The target was acyl carrier protein, with this sequence: MTEKEIFDRIVTIIQERQGEDFVVTESLSLKDDLDADSVDLMEFILTLEDEFSIEISDEEIDQLQSVGDVVKIIQGK

The starting binder was a nanobody, numbered sequentially along its chain: QVQLVESGGGLVQPGGSLRLSCAASGFTFSEQVMTWVRQAPGKGPEWIAVIFRGSDPTRTDSTKGRFTISRDNAKNTLYLQMTSLKPEDTALYYCAKIDRSRRGGGFDYRGPGTQVTVSS

Modelled complex:
Amino acid sequence: MTEKEIFDRIVTIIQERQGEDFVVTESLSLKDDLDADSVDLMEFILTLEDEFSIEISDEEIDQLQSVGDVVKIIQGK
Amino acid sequence: QVQLVESGGGLVQPGGSLRLSCAASGFTFSEQVMTWVRQAPGKGPEWIAVIFRGSDPTRTDSTKGRFTISRDNAKNTLYLQMTSLKPEDTALYYCAKIDRSRRGGGFDYRGPGTQVTVSS
């Protein structure tokens, strides 16, 4: 998948929670800009694993801060 | 073998507080994402809090609400600080590892749980 295809899918996932008009950028903070607690963040990660049929390790989870970080991890899969 | 042993539950009045503990062994606790789940009679499991691995020793991730999860990696112990308890919080509380091989995140329960009863 291309970077754009990955990003567009992530936008869809975030907008399902936040609303269709929510602006998603690569710099969007997963914790701060989504008003997400730790359960919300873990649910997002599980959704990514299912959507892309991947495994995101606990080490990789520690490195996730922004949407851009998510794109890079998925692209490396 | 993985062991998780919950403790610290009990009977409390509404508005009270409790701190639950989960003693972990048989795995590298500091490298695991850990969670608290509760099971009330007649209800499905409810995901209460998640704590990510991170810098040792004490990490605190607040939930939206009255509960705070923390860990002490030096003691291999997970905590749940509960405040402003309500009768609706009455349940059996488990700590767990998240089963990452399943959609929607299964929970790997190993302990008996600890009962919290909130009643006047």

All structures and effects on binding described here were computed by a prediction model, and none was measured in a laboratory.

The first mutant carried R53->K + R100->E + R103->T, and predicted affinity decreased sharply from the starting design, which remained the baseline. The three binder arginines had all formed salt bridges with the target: R53 with D62, R100 with E49 and D58, and R103 with D50. The mutant could not be placed reliably, but a glutamate at position 100 would plausibly repel the carboxylates that arginine had attracted.

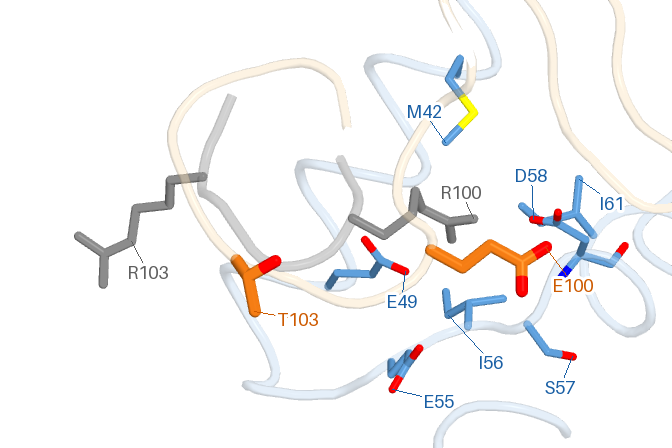
R100->E and R103->T are overlaid on the baseline pose, with old side chains in gray, new ones in orange, and target residues, including E49, I56 and D58, in blue. Throughout, dashed lines are the polar contacts of just the one model drawn; a bond that most other predictions lack is treated as absent in the text.

E31->K + Q32->R + V33->R, all in the binder's CDR1 loop, decreased predicted affinity. V33 had rested against target D58, which E31 and Q32 only grazed. No dependable pose emerged to explain the result, though it suggested that simply adding positive charge near an acidic residue was not enough.

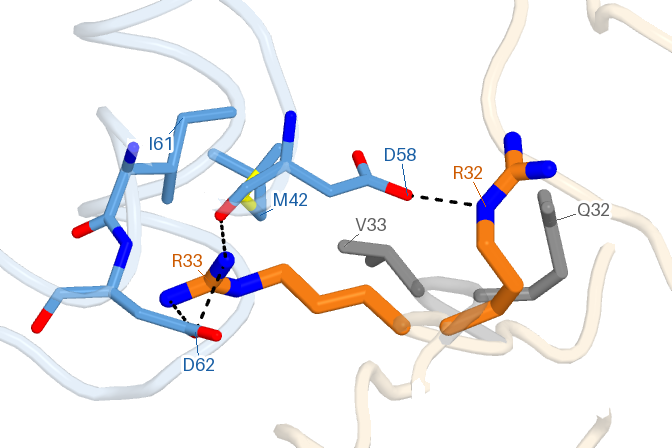
V33->R and Q32->R are shown with target M42, D58, I61 and D62.

V33->W + R103->L was predicted to be tolerated, with no real change, so the baseline stayed. Where valine had met only target D58, the larger indole reached the hydrophobic M42, L46 and I61 and hydrogen-bonded to D58. Binder L103 still touched target D50 but could not form arginine's salt bridge, and framework W47 lost contact with target E43 and L46. Gains and losses may have cancelled.

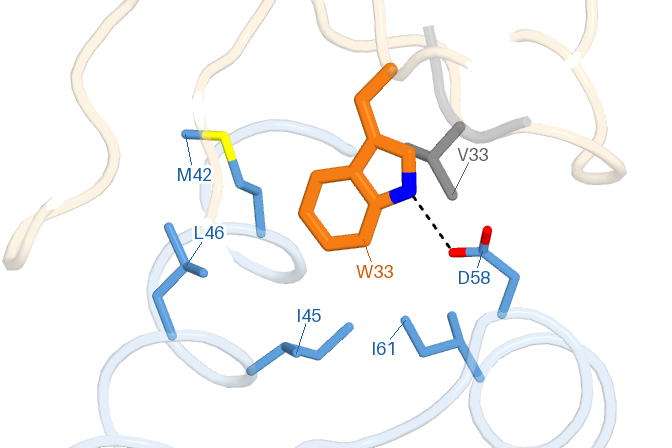
V33->W is shown among target M42, I45, L46, D58 and I61.

Predicted affinity decreased with V50->Y + F52->W + G54->Y in CDR2. Binder V50 had fitted against target S38, V39 and M42, and F52 against S38, L41, M42 and I61, while G54 had only brushed D62. The new contacts were uncertain, but three enlargements in one loop may have crowded a surface that was already closely fitted.

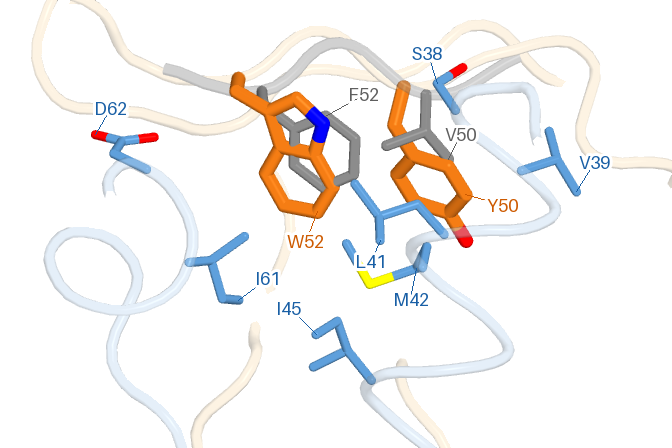
F52->W and V50->Y appear with target S38, V39, L41, M42 and I61.

V50->D + F52->R + G104->R was predicted to be severely damaging, and the model found no convincing arrangement for it. Binder G104 had scarcely reached target L46, whereas V50 and F52 had covered the largely nonpolar patch around target M42. Burying a charge without a partner costs it its favorable interactions with water, a likely problem for both CDR2 edits.

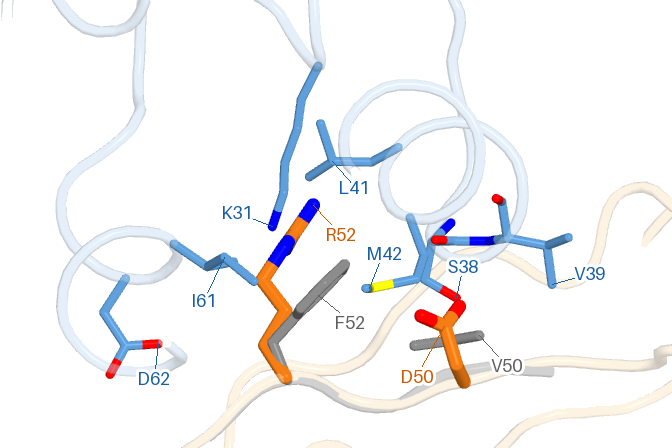
F52->R and V50->D are overlaid on the baseline pose beside target S38, V39, L41, M42 and I61.

With V33->W + R103->K + G104->R, predicted affinity increased, and this mutant became the baseline. W33 again covered target M42, L46 and I61 and hydrogen-bonded to D58. K103 lay against target D50 without the former salt bridge, and R104, like the glycine, hardly touched L46. Elsewhere, binder F52 reached target I45, and binder R53 and R59 gained salt bridges to target D58 and D62, respectively. Since V33->W had brought no net gain alongside R103->L, the residues at 103 and 104 presumably mattered, although their own contacts did not show how.

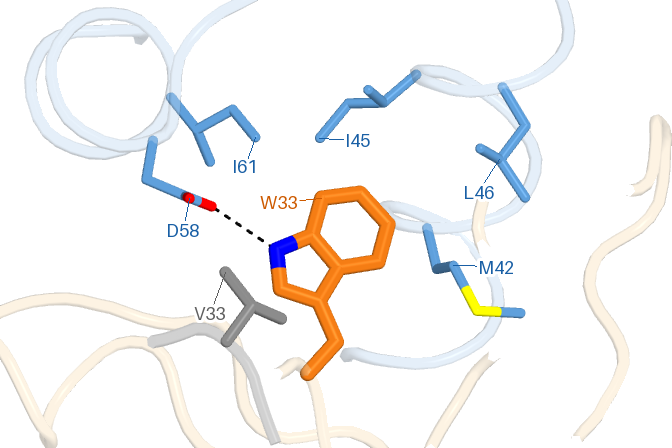
V33->W is drawn with target M42, I45, L46, D58 and I61.

S55->Y + I98->A + R100->Y produced a large decrease in predicted affinity and left the pose unresolved. Binder S55 had been marginal, but I98 had pressed against target M42, and R100 had paired with target E49 while hydrogen-bonding to the backbone of I56. Alanine offers less nonpolar surface and tyrosine no positive charge, so CDR3 may have lost two footholds together.

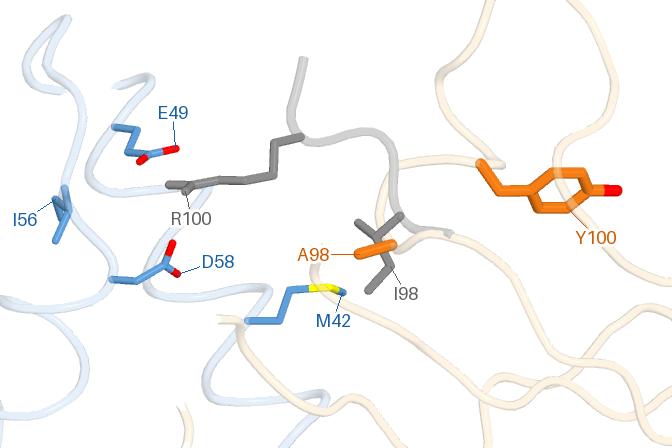
R100->Y and I98->A are superimposed on the baseline pose near target M42, E49, I56 and D58.

R53->K + D56->P + K103->R left predicted affinity essentially unchanged and was not carried forward. The restored R103 formed salt bridges with target D50 and E51 and a backbone hydrogen bond with T47. On the other hand, K53 touched target D58 without arginine's salt bridge, and binder R59 lost its pairing with target D62. Binder position 56 had no lasting contact either way. The mutant seemed to trade one set of ion pairs for another.

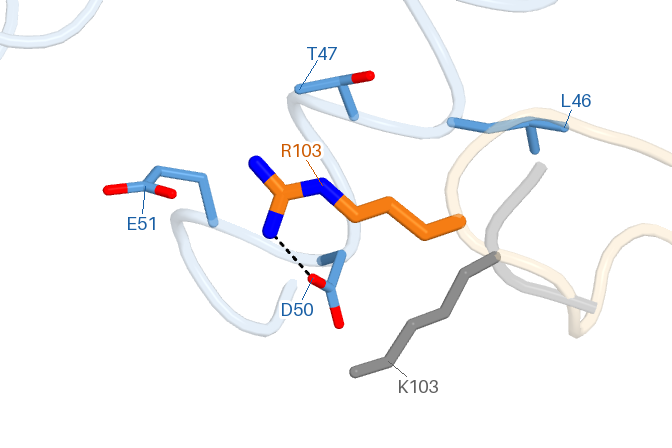
K103->R is shown beside target L46, T47, D50 and E51.

W33->S + F52->T was predicted to be damaging. Both small hydroxyl residues found hydrogen-bond partners on the target, S33 with D58 and T52 with D62. However, the two rings' packing against target L41, M42, I45, L46 and I61 disappeared. Hydrogen bonds at a protein surface compete with water, and these probably could not repay the loss of so much hydrophobic contact.

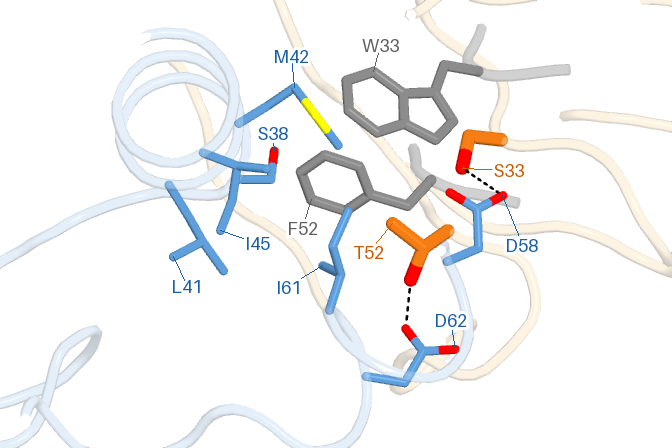
F52->T and W33->S appear with target L41, M42, I45, D58, I61 and D62.

R102->L + G105->L was predicted to be advantageous, and both edits entered the baseline. Glycine 105 had only skimmed target L46, but leucine settled against M42, E43 and L46, adding a nonpolar side chain along that helix. L102 made no consistent contact, so L105 was the likelier contributor, though neither edit was tried alone. In the framework, K64 gained a hydrogen bond to the backbone of target D35, while W47 lost contact with target M42.

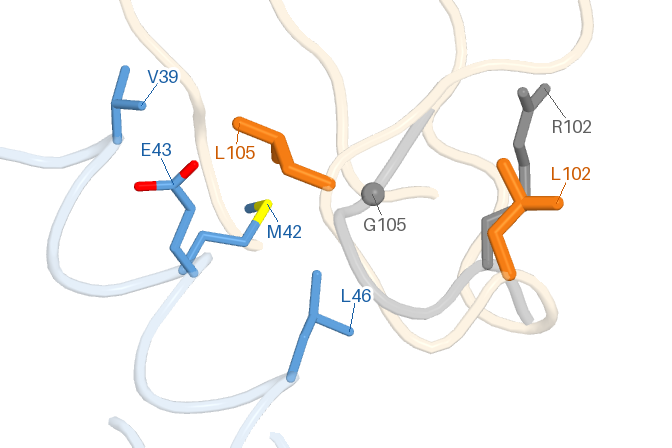
G105->L and R102->L are shown with target V39, M42, E43 and L46.

Predicted affinity decreased steeply for V50->F + G54->R + K103->V. F50 kept valine's target partners, R54 gained a salt bridge to target D62, and V103 touched target L46 where lysine had touched D50. Meanwhile, binder W33 lost target I61, binder R59 lost its bridge to D62, and binder D56 came close to that same negative charge. The new salt bridge may therefore have come at the expense of the surrounding fit.

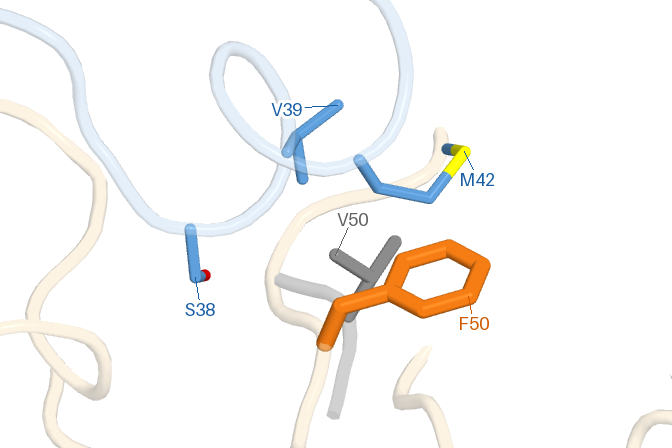
V50->F is drawn beside target S38, V39 and M42.

W33->F + F52->H + K103->N was predicted to be highly damaging, with no trustworthy pose. W33 and F52 had jointly covered target M42 and I61, and K103 had met target D50. Phenylalanine lacks the indole NH that can donate a hydrogen bond, and histidine is smaller and more polar than phenylalanine, so keeping rings at both positions may not have preserved the relevant chemistry.

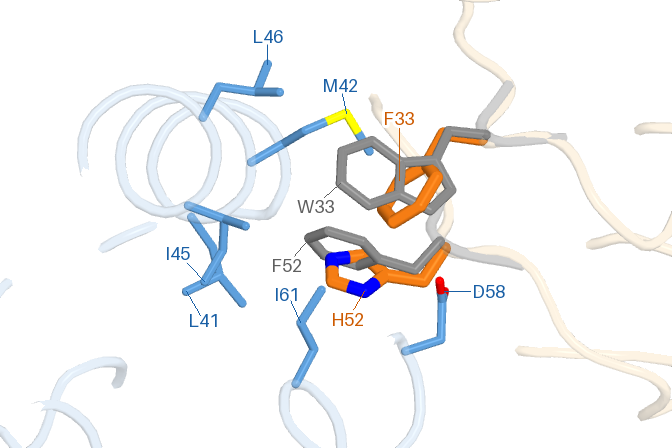
W33->F and F52->H are overlaid on the baseline pose with target L41, M42, L46, D58 and I61.

F52->Y + R59->N + L105->A greatly decreased predicted affinity. Y52 left the target's L41, M42 and I61 patch and only grazed D62, perhaps because its hydroxyl was hard to bury. N59 lost the salt bridge to target D62, and A105 no longer reached M42, E43 or L46. New salt bridges from binder K103 and R104 to target D50 and E43 apparently could not offset these losses.

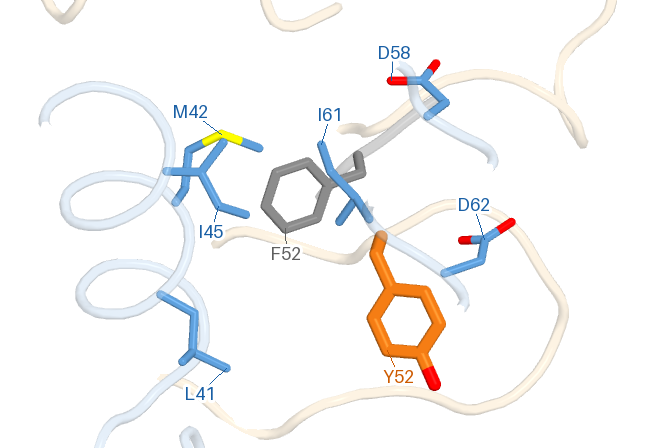
F52->Y is shown with target L41, M42, I45, D58, I61 and D62.

For F52->R + R100->F, predicted affinity decreased drastically. The mutant's contacts could not be assigned, but the old ones suggested a double mismatch. A charge replaced the ring that had faced target L41, M42 and I61, while a ring replaced the charge that had engaged target E49 and the I56 backbone.

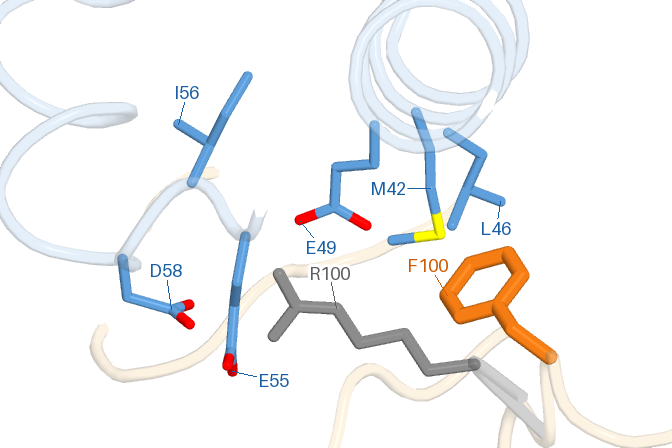
R100->F is superimposed on the baseline pose near target M42, E49, E55, I56 and D58.

G54->T + I98->A + L105->Y was predicted to be strongly damaging and gave no reliable complex. Binder I98 and L105 had both leaned on target M42, while G54 had lain at the fringe of target D58 and D62. Shrinking one aliphatic side chain and exchanging the other for a bulky phenol may have spoiled the fit around the methionine.

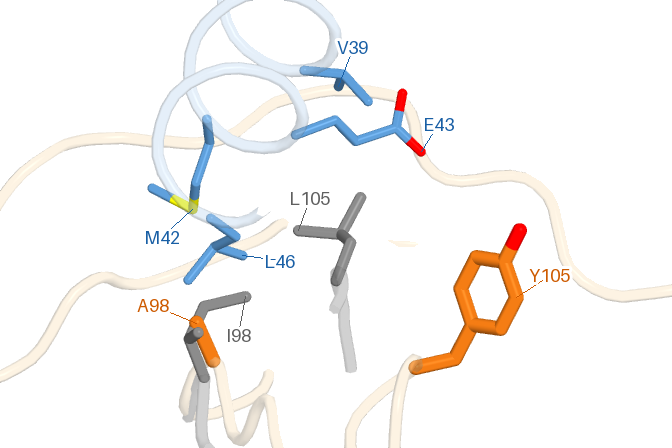
L105->Y and I98->A are overlaid on the baseline pose with target V39, M42, E43 and L46.

Q32->N + R53->K + G54->A increased predicted affinity and became the baseline. Neither N32 nor A54 held a steady contact, and K53 kept the packing and backbone hydrogen bond with target D58 but lost the salt bridge. These local changes did not explain the gain. It may have been indirect, since framework D61 now touched target S38 and binder R100 gained a salt bridge to target E55.

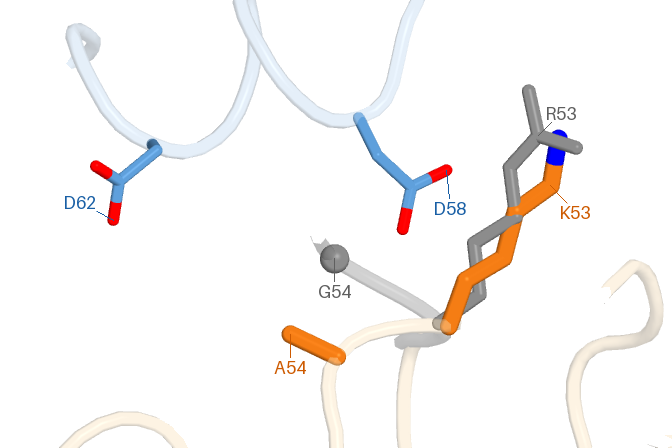
R53->K and G54->A appear beside target D58 and D62.

W33->I + K53->R was predicted to be damaging and was not kept. Isoleucine retained target M42 but gave up L46, I61 and the hydrogen bond to D58. The pose shifted, with R53 forming salt bridges to target E59 and D62, and binder R100 reaching target M42 and D58. In exchange, binder R59, D61 and I98 lost their respective interactions with target D62, S38 and M42. Added ion pairs again seemed a poor substitute for broad aromatic packing.

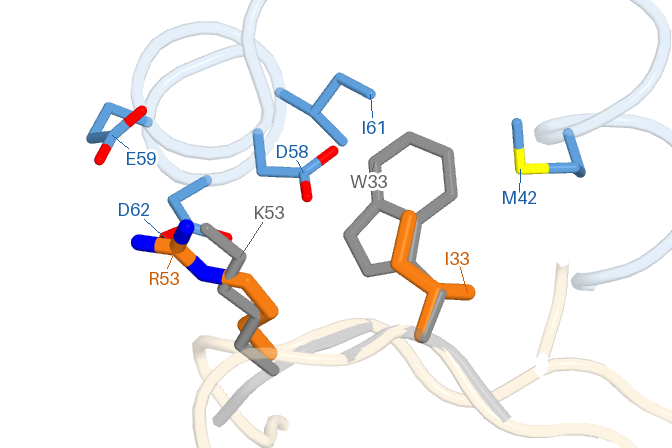
W33->I and K53->R are shown with the old binder laid onto the new pose, near target M42, D58, E59, I61 and D62.

The best design overall thus combined Q32->N + V33->W + R53->K + G54->A + R102->L + R103->K + G104->R + G105->L. Its predicted affinity was far above that of the start, and its interface was modelled with moderate confidence.

Its sequence was: QVQLVESGGGLVQPGGSLRLSCAASGFTFSENWMTWVRQAPGKGPEWIAVIFKASDPTRTDSTKGRFTISRDNAKNTLYLQMTSLKPEDTALYYCAKIDRSLKRLGFDYRGPGTQVTVSS

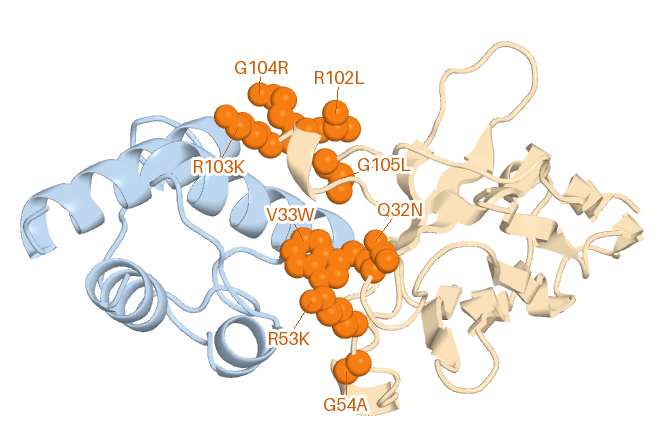
The final complex is shown with the target in pale blue, the binder in pale orange, and side chains that differ from the start as orange spheres.

The predictions favored a binder that covered the hydrophobic patch around target M42 with closely fitting side chains. These were tryptophan at 33, which also hydrogen-bonded to target D58, a compact valine at 50, phenylalanine at 52, and the aliphatic I98 and L105, with framework W47 against target V39.

Around that patch, they favored positive residues facing the target's acids: R100 for target E49, E55 and the I56 backbone, and R59 for target D62. Binder positions 53 and 103, beside target D58 and D50, appeared to accept either lysine or arginine.

The predictions disfavored charges or extra bulk at binder positions 50 and 52, smaller replacements for W33, I98 or L105, and removal of the arginine at 100. Every mutant that replaced F52 lost predicted affinity, even with the closely related tyrosine. Because edits always came in groups, these single-position preferences remained inferences, but extra salt bridges repeatedly failed to rescue mutants whose central packing had been disturbed.